The target is an ArsR-type helix-turn-helix domain protein from Bacteroidota. Its binding site is a mostly helical surface where leucine, valine and alanine side chains lie among charged residues.

Target sequence: MKPLLSRVESKKVDKAAAMLKVLAHPKRLAIVDLLGKEEKMTVTEIYRSLDLPQAIASQHLITLKDRGILSSFKVGTKIYYSLSIPKLLDVIDSLEDCCDTM

The starting design is a helical minibinder of 92 residues: SEREEEKKELAAYFRRKAVEEAGKEEEVKKEEVRDLRKPYREWHGEGEEAEEELERIVEQAVENGEYNFDPRLFLMFALNGLDNLLDLIKML

Co-folded model of the target and the binder:
């Protein structure tokens, strides 16, 4: 049996590690959790829902998009964000109860 | 079983990765403080000292309000959801 960290699987494991590193931040985690409940949201809707300064929210959204966690698309003058990888919600949701008791 | 061995490998990998990534964050911050000119490697120990340094890095990032990752959250995502994490990896 090949180890999980073989040539191809090692690249996928590294990609997952990069994604979890980005998600291991309170503001970025809040954004992903919010978008797990909504199909798509504009930048304005996101920063108002989370009570974040626009510049801070934009920086986090760009970081999440660069790692492939979010996708963006434009409709007219508005930019929408949505989750690219719904499976991430399963990883995040499995920890909600554990985080409160740790 | 084969899946349990895969999960053990993931756990070991992510524990090691947390230390590596936390160390990278400290090196970047030390480079930004150029006027000190002190060796910043004095805190790069192994074992218990490495764990203490990791906690210090996290506390500093929280105190400064900077956009760093939290190694404790990173490990919690990885270690408490290994089945979901393994499924995610196989999907990628």
């Amino acid at each position: 049996m090949k180890p999980l960290l073989s040539r191809v699987e090692s690249k996928k494991v590294d990609k997952a590690a990069a994604m979890l590193k980005v998600l291991a931040h309170p503001k970025r985690l809040a954004i992903v959790d919010l978008l797990g409940k909504e199909e798509k949201m504009t930048v304005t809707e996101i920063y108002r829902s989370l009570d974040l300064p626009q510049a801070i929210a934009s920086q986090h959204l760009i970081t999440l998009k660069d790692r492939g966690i979010l996708s963006s698309f434009k409709v007219g003058t508005k930019i929408y964000y949505s989750l690219s990888i719904p499976k991430l919600l399963d990883v995040i949701d499995s920890l909600e109860d554990c985080c409160d008791t740790m | 079983s084969e899946r349990e061995e895969e999960k053990k490998e993931l756990a070991a990998y992510f524990r090691r990765k947390a230390v590596e990534e936390a160390g990278k964050e400290e090196e970047v911050k030390k480079e930004e403080v150029r006027d000190l000119r002190k060796p910043y490697r004095e805190w790069h120990g192994e074992g218990e000292e490495a764990e203490e340094e990791l906690e210090r890095i996290v506390e500093q990032a929280v105190e400064n309000g900077e956009y760093n990752f939290d190694p404790r959250l990173f490990l919690m995502f990885a270690l408490n959801g290994l089945d979901n994490l393994l499924d995610l990896i196989k999907m990628l």

All the structures and binding effects here come from computation, and only experiments could confirm them. Each round mutates the template, meaning the best binder so far.

Round 1 puts phenylalanine in place of Leu88 and arginine in place of Ile89, in the binder's third helix. The leucine rests on target Lys87 and Val91, the isoleucine on target Lys12, Val13 and Ala16. Predicted binding trails far behind the template's, and no reliable complex emerges. Extra bulk or a partly buried charge could be responsible, but this pairing cannot separate them. Both mutations are dropped.

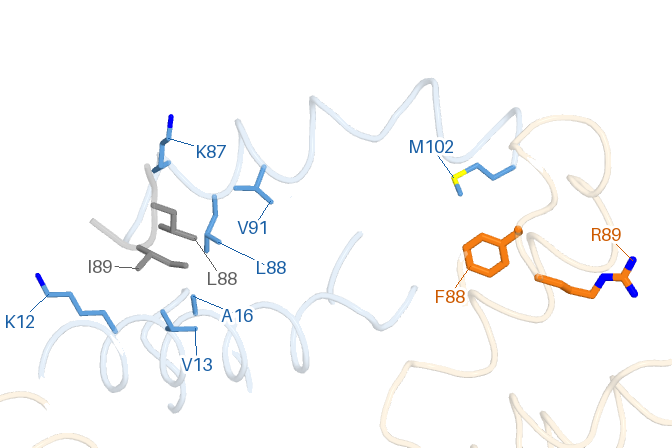
Phenylalanine in place of Leu88 and arginine in place of Ile89, overlaid on the earlier pose near target Val13, Ala16 and Val91, with old side chains gray, new ones orange and target residues blue. These views use one predicted model apiece and draw its polar contacts as dashes; the text follows the consensus of the predictions, so the two can differ.

Round 2 tries isoleucine in place of Phe77, a third-helix residue lying against target Leu20, Leu23, Leu29 and Leu95. Predicted affinity rises, and this becomes the template. Isoleucine keeps all but Leu95, while binder Leu73 gains target His25 and Leu29. A smaller hydrophobic side chain may let the helix settle more comfortably onto these leucines.

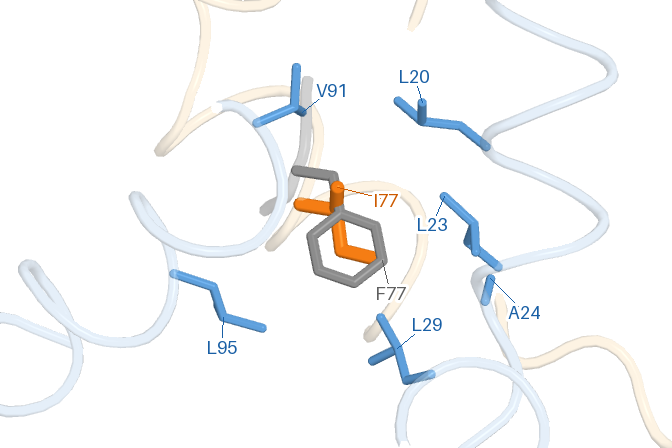
Isoleucine in place of Phe77, among target Leu20, Leu23, Leu29 and Leu95.

Round 3 puts methionine in place of binder Leu88, which touches target Lys87 and Val91. Basically, this moves computed binding nowhere, so leucine stays. Methionine reaches target Ala16, Lys87 and Leu88, while binder Leu92 loses target Ala16. It looks like an even trade by a flexible, similarly greasy residue.

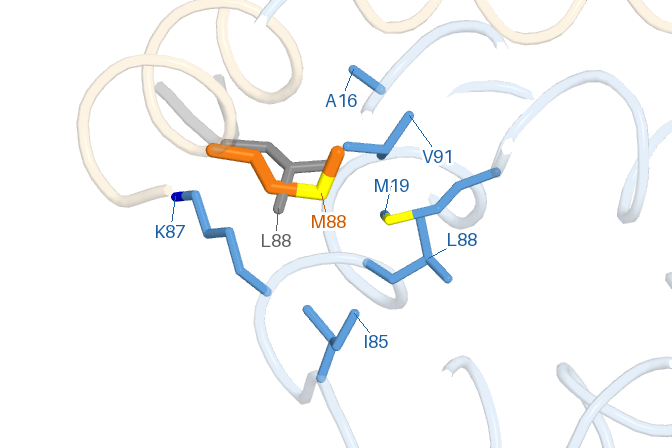
Methionine in place of binder Leu88, near target Ala16, Lys87 and Leu88.

Round 4 tests tryptophan in place of Ile89, which sits against target Val8, Lys12, Val13 and Ala16. The mutation is predicted to impair binding severely and is discarded. There is no trustworthy pose to inspect, but the indole is probably too large to fit against this target helix.

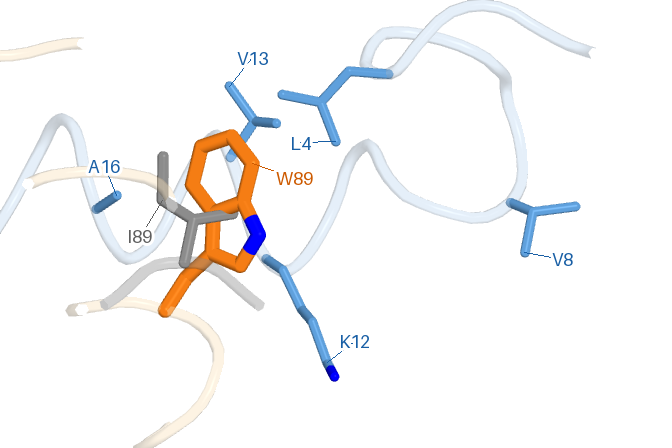
Tryptophan in place of Ile89, with target Val8, Lys12, Val13 and Ala16.

Round 5 has tyrosine in place of binder Leu88, next to target Lys87 and Val91. This binder greatly underperforms the template in modelled binding and cannot be placed with confidence, so leucine remains. Since methionine is tolerated, the trouble may be a rigid, polar-tipped ring where an aliphatic chain fits.

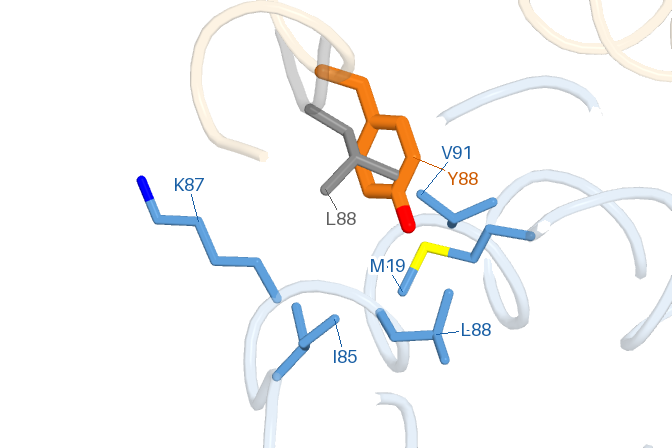
Tyrosine in place of binder Leu88, with target Met19, Lys87 and Val91.

Round 6 moves to the first helix, with phenylalanine in place of Glu32, which has no lasting contact with the target. Predicted binding surpasses the template's, and the mutation is kept. The ring lies on target Gln59, and binder Glu66 picks up target Lys27. The likely benefit is extra buried surface from a previously idle position.

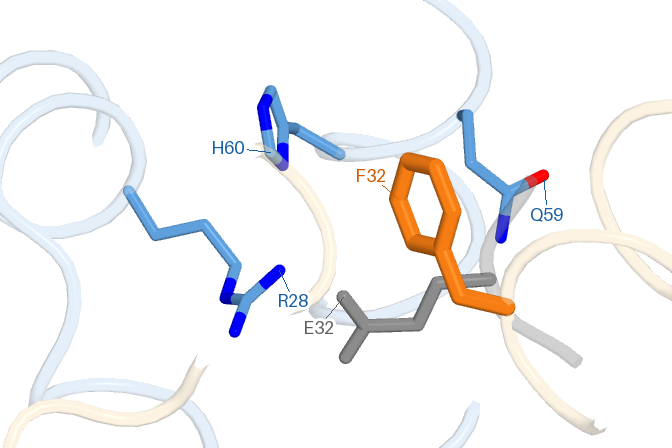
Phenylalanine in place of Glu32, near target Arg28, Gln59 and His60.

Round 7 tries alanine in place of Asn80, which leans from the third helix onto target Ser94. Computed affinity stays about where it was, and the template is unchanged. Alanine touches target Leu95 and Cys98 instead, suggesting that the amide is dispensable.

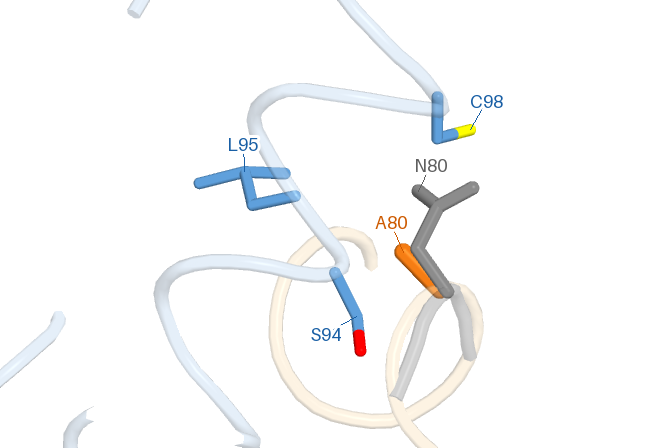
Alanine in place of Asn80, beside target Ser94, Leu95 and Cys98.

Round 8 combines aspartate in place of Glu9 with lysine in place of Ile77. The first-helix glutamate touches target Pro3 and Leu4 and hydrogen-bonds to the latter's backbone, while the isoleucine meets target Leu20, Leu23 and Leu29. The pair pushes predicted binding downward and is dropped. Aspartate retains only its packing against target Leu4, and lysine touches only target Leu95. A charge among leucines is plausibly costly, though the lost hydrogen bond may matter too.

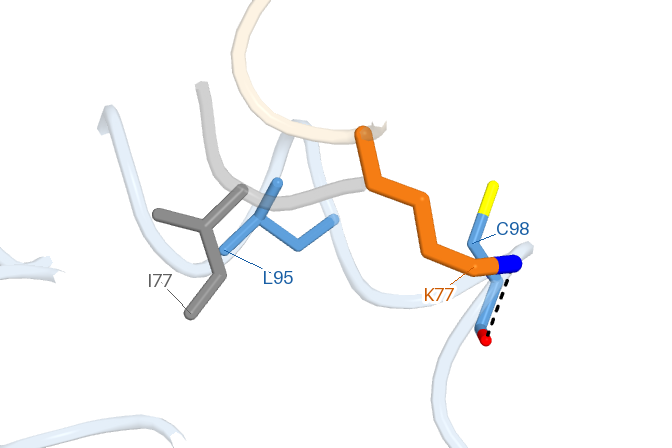
Lysine in place of Ile77, near target Leu95 and Cys98, with the old binder overlaid on the new pose.

Round 9 puts histidine in place of Asn80, the neighbour of target Ser94. By the prediction, this makes no real difference to binding, so asparagine stays. Histidine meets the same serine, and together with the alanine result this points to a permissive position.

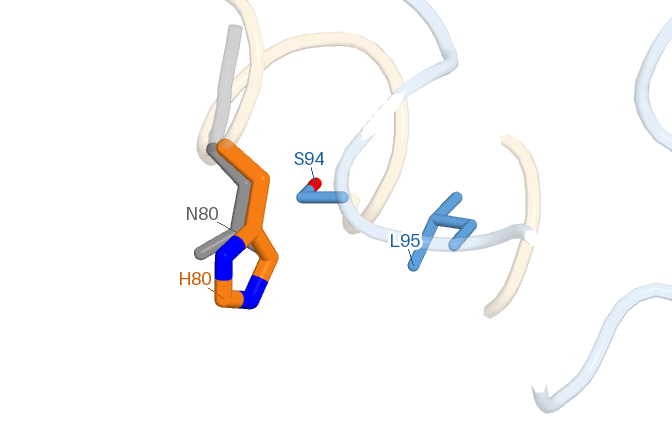
Histidine in place of Asn80, beside target Ser94 and Leu95.

Round 10 tests tyrosine in place of Phe74, a third-helix ring covering target Leu20, Lys21 and Ala24. This binder roughly matches the template in computed binding and is not adopted. The ring keeps the same partners, so the hydroxyl seems to be accommodated without adding much.

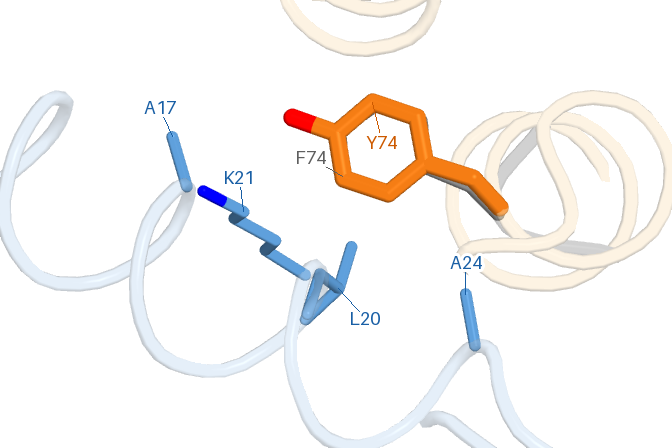
Tyrosine in place of Phe74, with target Ala17, Leu20, Lys21 and Ala24.

Round 11 has leucine in place of Glu6, a first-helix residue that touches target Leu4 and forms a salt bridge with target Arg7. Predicted binding resembles the template's, and glutamate stays. Leucine keeps the packing but loses the bridge, which may be worth little if exposed to water.

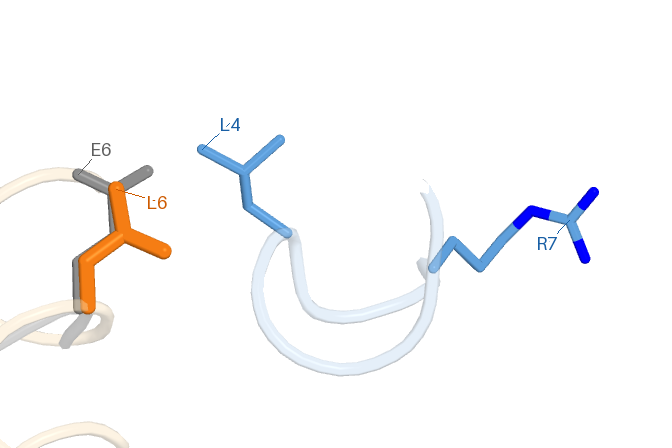
Leucine in place of Glu6, near target Leu4 and Arg7.

Round 12 puts asparagine in place of Pro39, which contacts target Ile62 from the first helix. Modelled affinity rises, giving a new template. Asparagine keeps that contact and hydrogen-bonds to target Gln59. Backbone hydrogen bonds also appear from binder Asn68 to target Arg28 and from binder Asn80 to target Ser94, although some packing is lost elsewhere. Both the new amide and the removal of a proline from a helix could help.

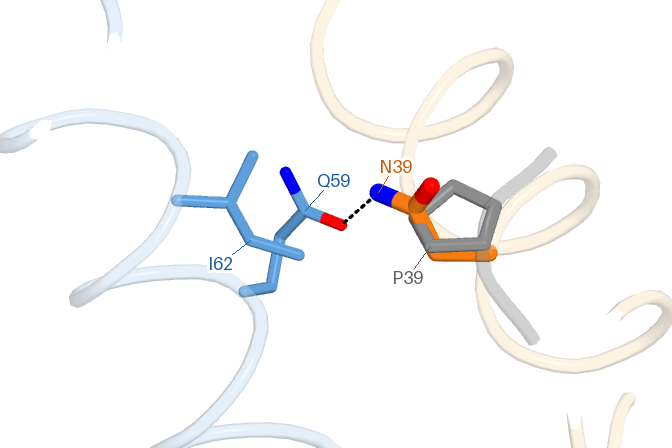
Asparagine in place of Pro39, with target Gln59 and Ile62.

Round 13 pairs valine in place of Met76 with tryptophan in place of Ile77. Both old residues now touch target Leu95, and the isoleucine also meets target Leu20 and Leu23. Together the mutations push computed binding downward, and neither is kept. Valine holds its contact and tryptophan spreads over target Leu23, Ala24, Leu29, Ile92 and Leu95, but binder Leu73 loses target His25 and Leu29. The large ring may wedge its neighbours away, consistent with round 2, though valine's share is unknown.

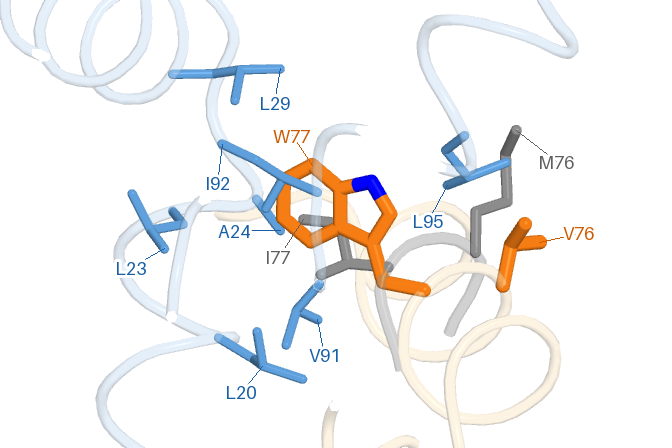
Valine in place of Met76 and tryptophan in place of Ile77, near target Leu23, Leu29, Ile92 and Leu95.

Round 14 tries threonine in place of Gly81, where the third helix just grazes target Val91 and Ser94. This is predicted to impair binding, so glycine remains. Threonine contacts both residues and target Leu95, but binder Ile77 loses target Leu23, and the backbone hydrogen bonds from round 12 disappear. The helices probably approach too closely here for a branched side chain.

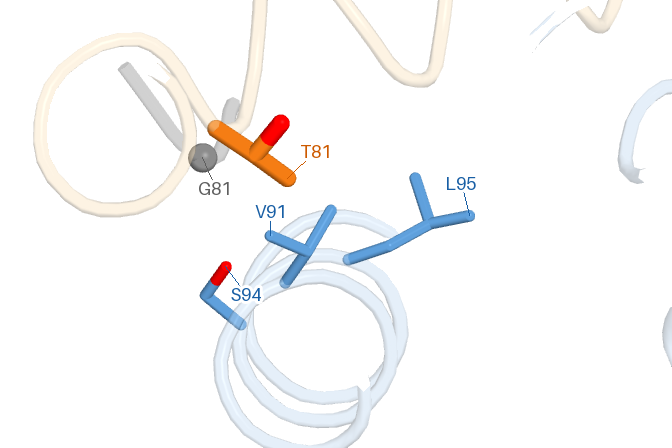
Threonine in place of Gly81, facing target Val91, Ser94 and Leu95.

Round 15 puts aspartate in place of Val28 and glutamate in place of Trp43, both in the first helix. The valine only brushes target Lys21, and the tryptophan has no consistent target partner. This binder outperforms the template in predicted binding and replaces it. Aspartate forms a salt bridge with target Lys21, while glutamate makes glancing contact with target Gln54. The bridge is a tempting explanation, but neither mutation is tested alone.

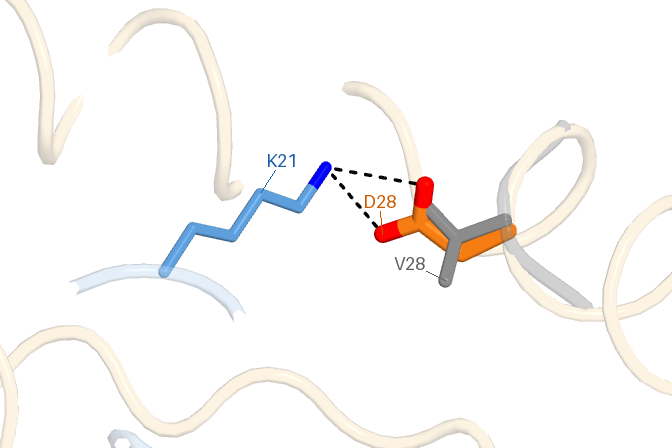
Aspartate in place of Val28, beside target Lys21.

Round 16 tests phenylalanine in place of Leu85, a third-helix contact for target Leu20. Computed binding trails the template's, and leucine stays. The ring still meets that residue, but binder Phe14 loses target Ala16 and binder Leu88 loses target Val91. Its bulk presumably disturbs the surrounding fit.

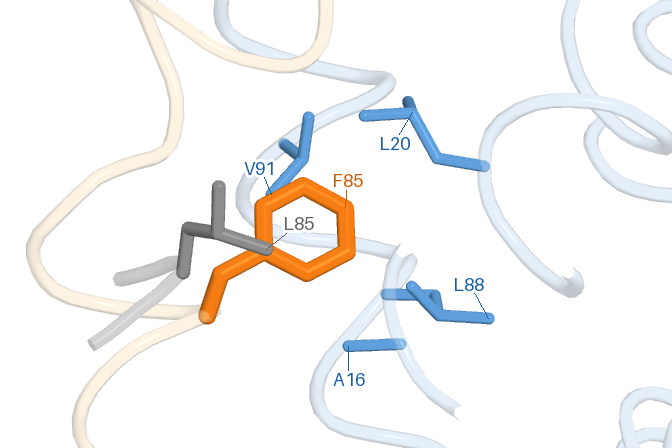
Phenylalanine in place of Leu85, near target Ala16, Leu20 and Val91.

Round 17 has glutamine in place of Glu66. This loop residue makes backbone hydrogen bonds to target His25 and Arg28, hydrogen-bonds to target His60, rests on target Ile56 and forms a salt bridge with target Lys27. Predicted affinity stays about level, so the template stands. Glutamine loses the lysine but keeps the rest, suggesting that the charge is not essential.

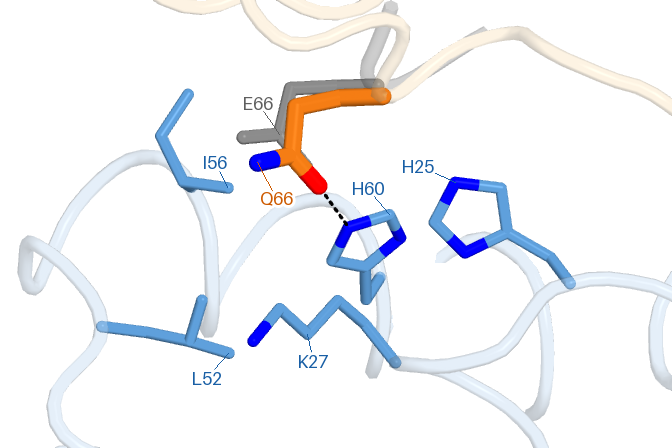
Glutamine in place of Glu66, with target His25, Lys27, Ile56 and His60.

The best design overall comes from round 15 and is predicted to bind far better than the start. It carries Asp28, Phe32, Asn39, Glu43 and Ile77.

Its sequence: SEREEEKKELAAYFRRKAVEEAGKEEEDKKEFVRDLRKNYREEHGEGEEAEEELERIVEQAVENGEYNFDPRLFLMIALNGLDNLLDLIKML

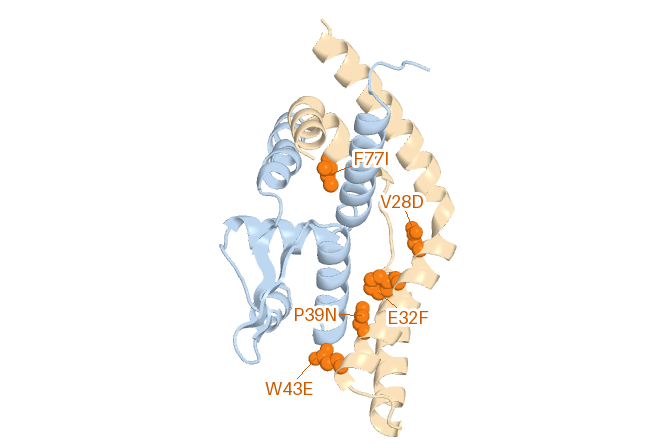
The final complex, with the target pale blue, the binder pale orange and side chains that differ from the start as orange spheres.

For this target, the predictions favor a closely fitted hydrophobic third helix. That means binder Ile77 against the target's leucine cluster, glycine at 81, and moderately sized aliphatic side chains at 85, 88 and 89, supported by aromatic rings at 14 and 74. Around that core, they favor binder Phe32 and Asn39 beside target Gln59, and a loop around binder position 66 that hydrogen-bonds to target His25, Arg28 and His60. Acidic residues at binder positions 28 and 43 are favored as a pair, the former facing target Lys21.

Binder positions 6, 66, 74 and 80 tolerate the mutations tried. The changes to avoid, by these predictions, are above all large rings at 88 and 89, then added bulk at 81 and 85, and probably a charge or an aromatic ring at 77.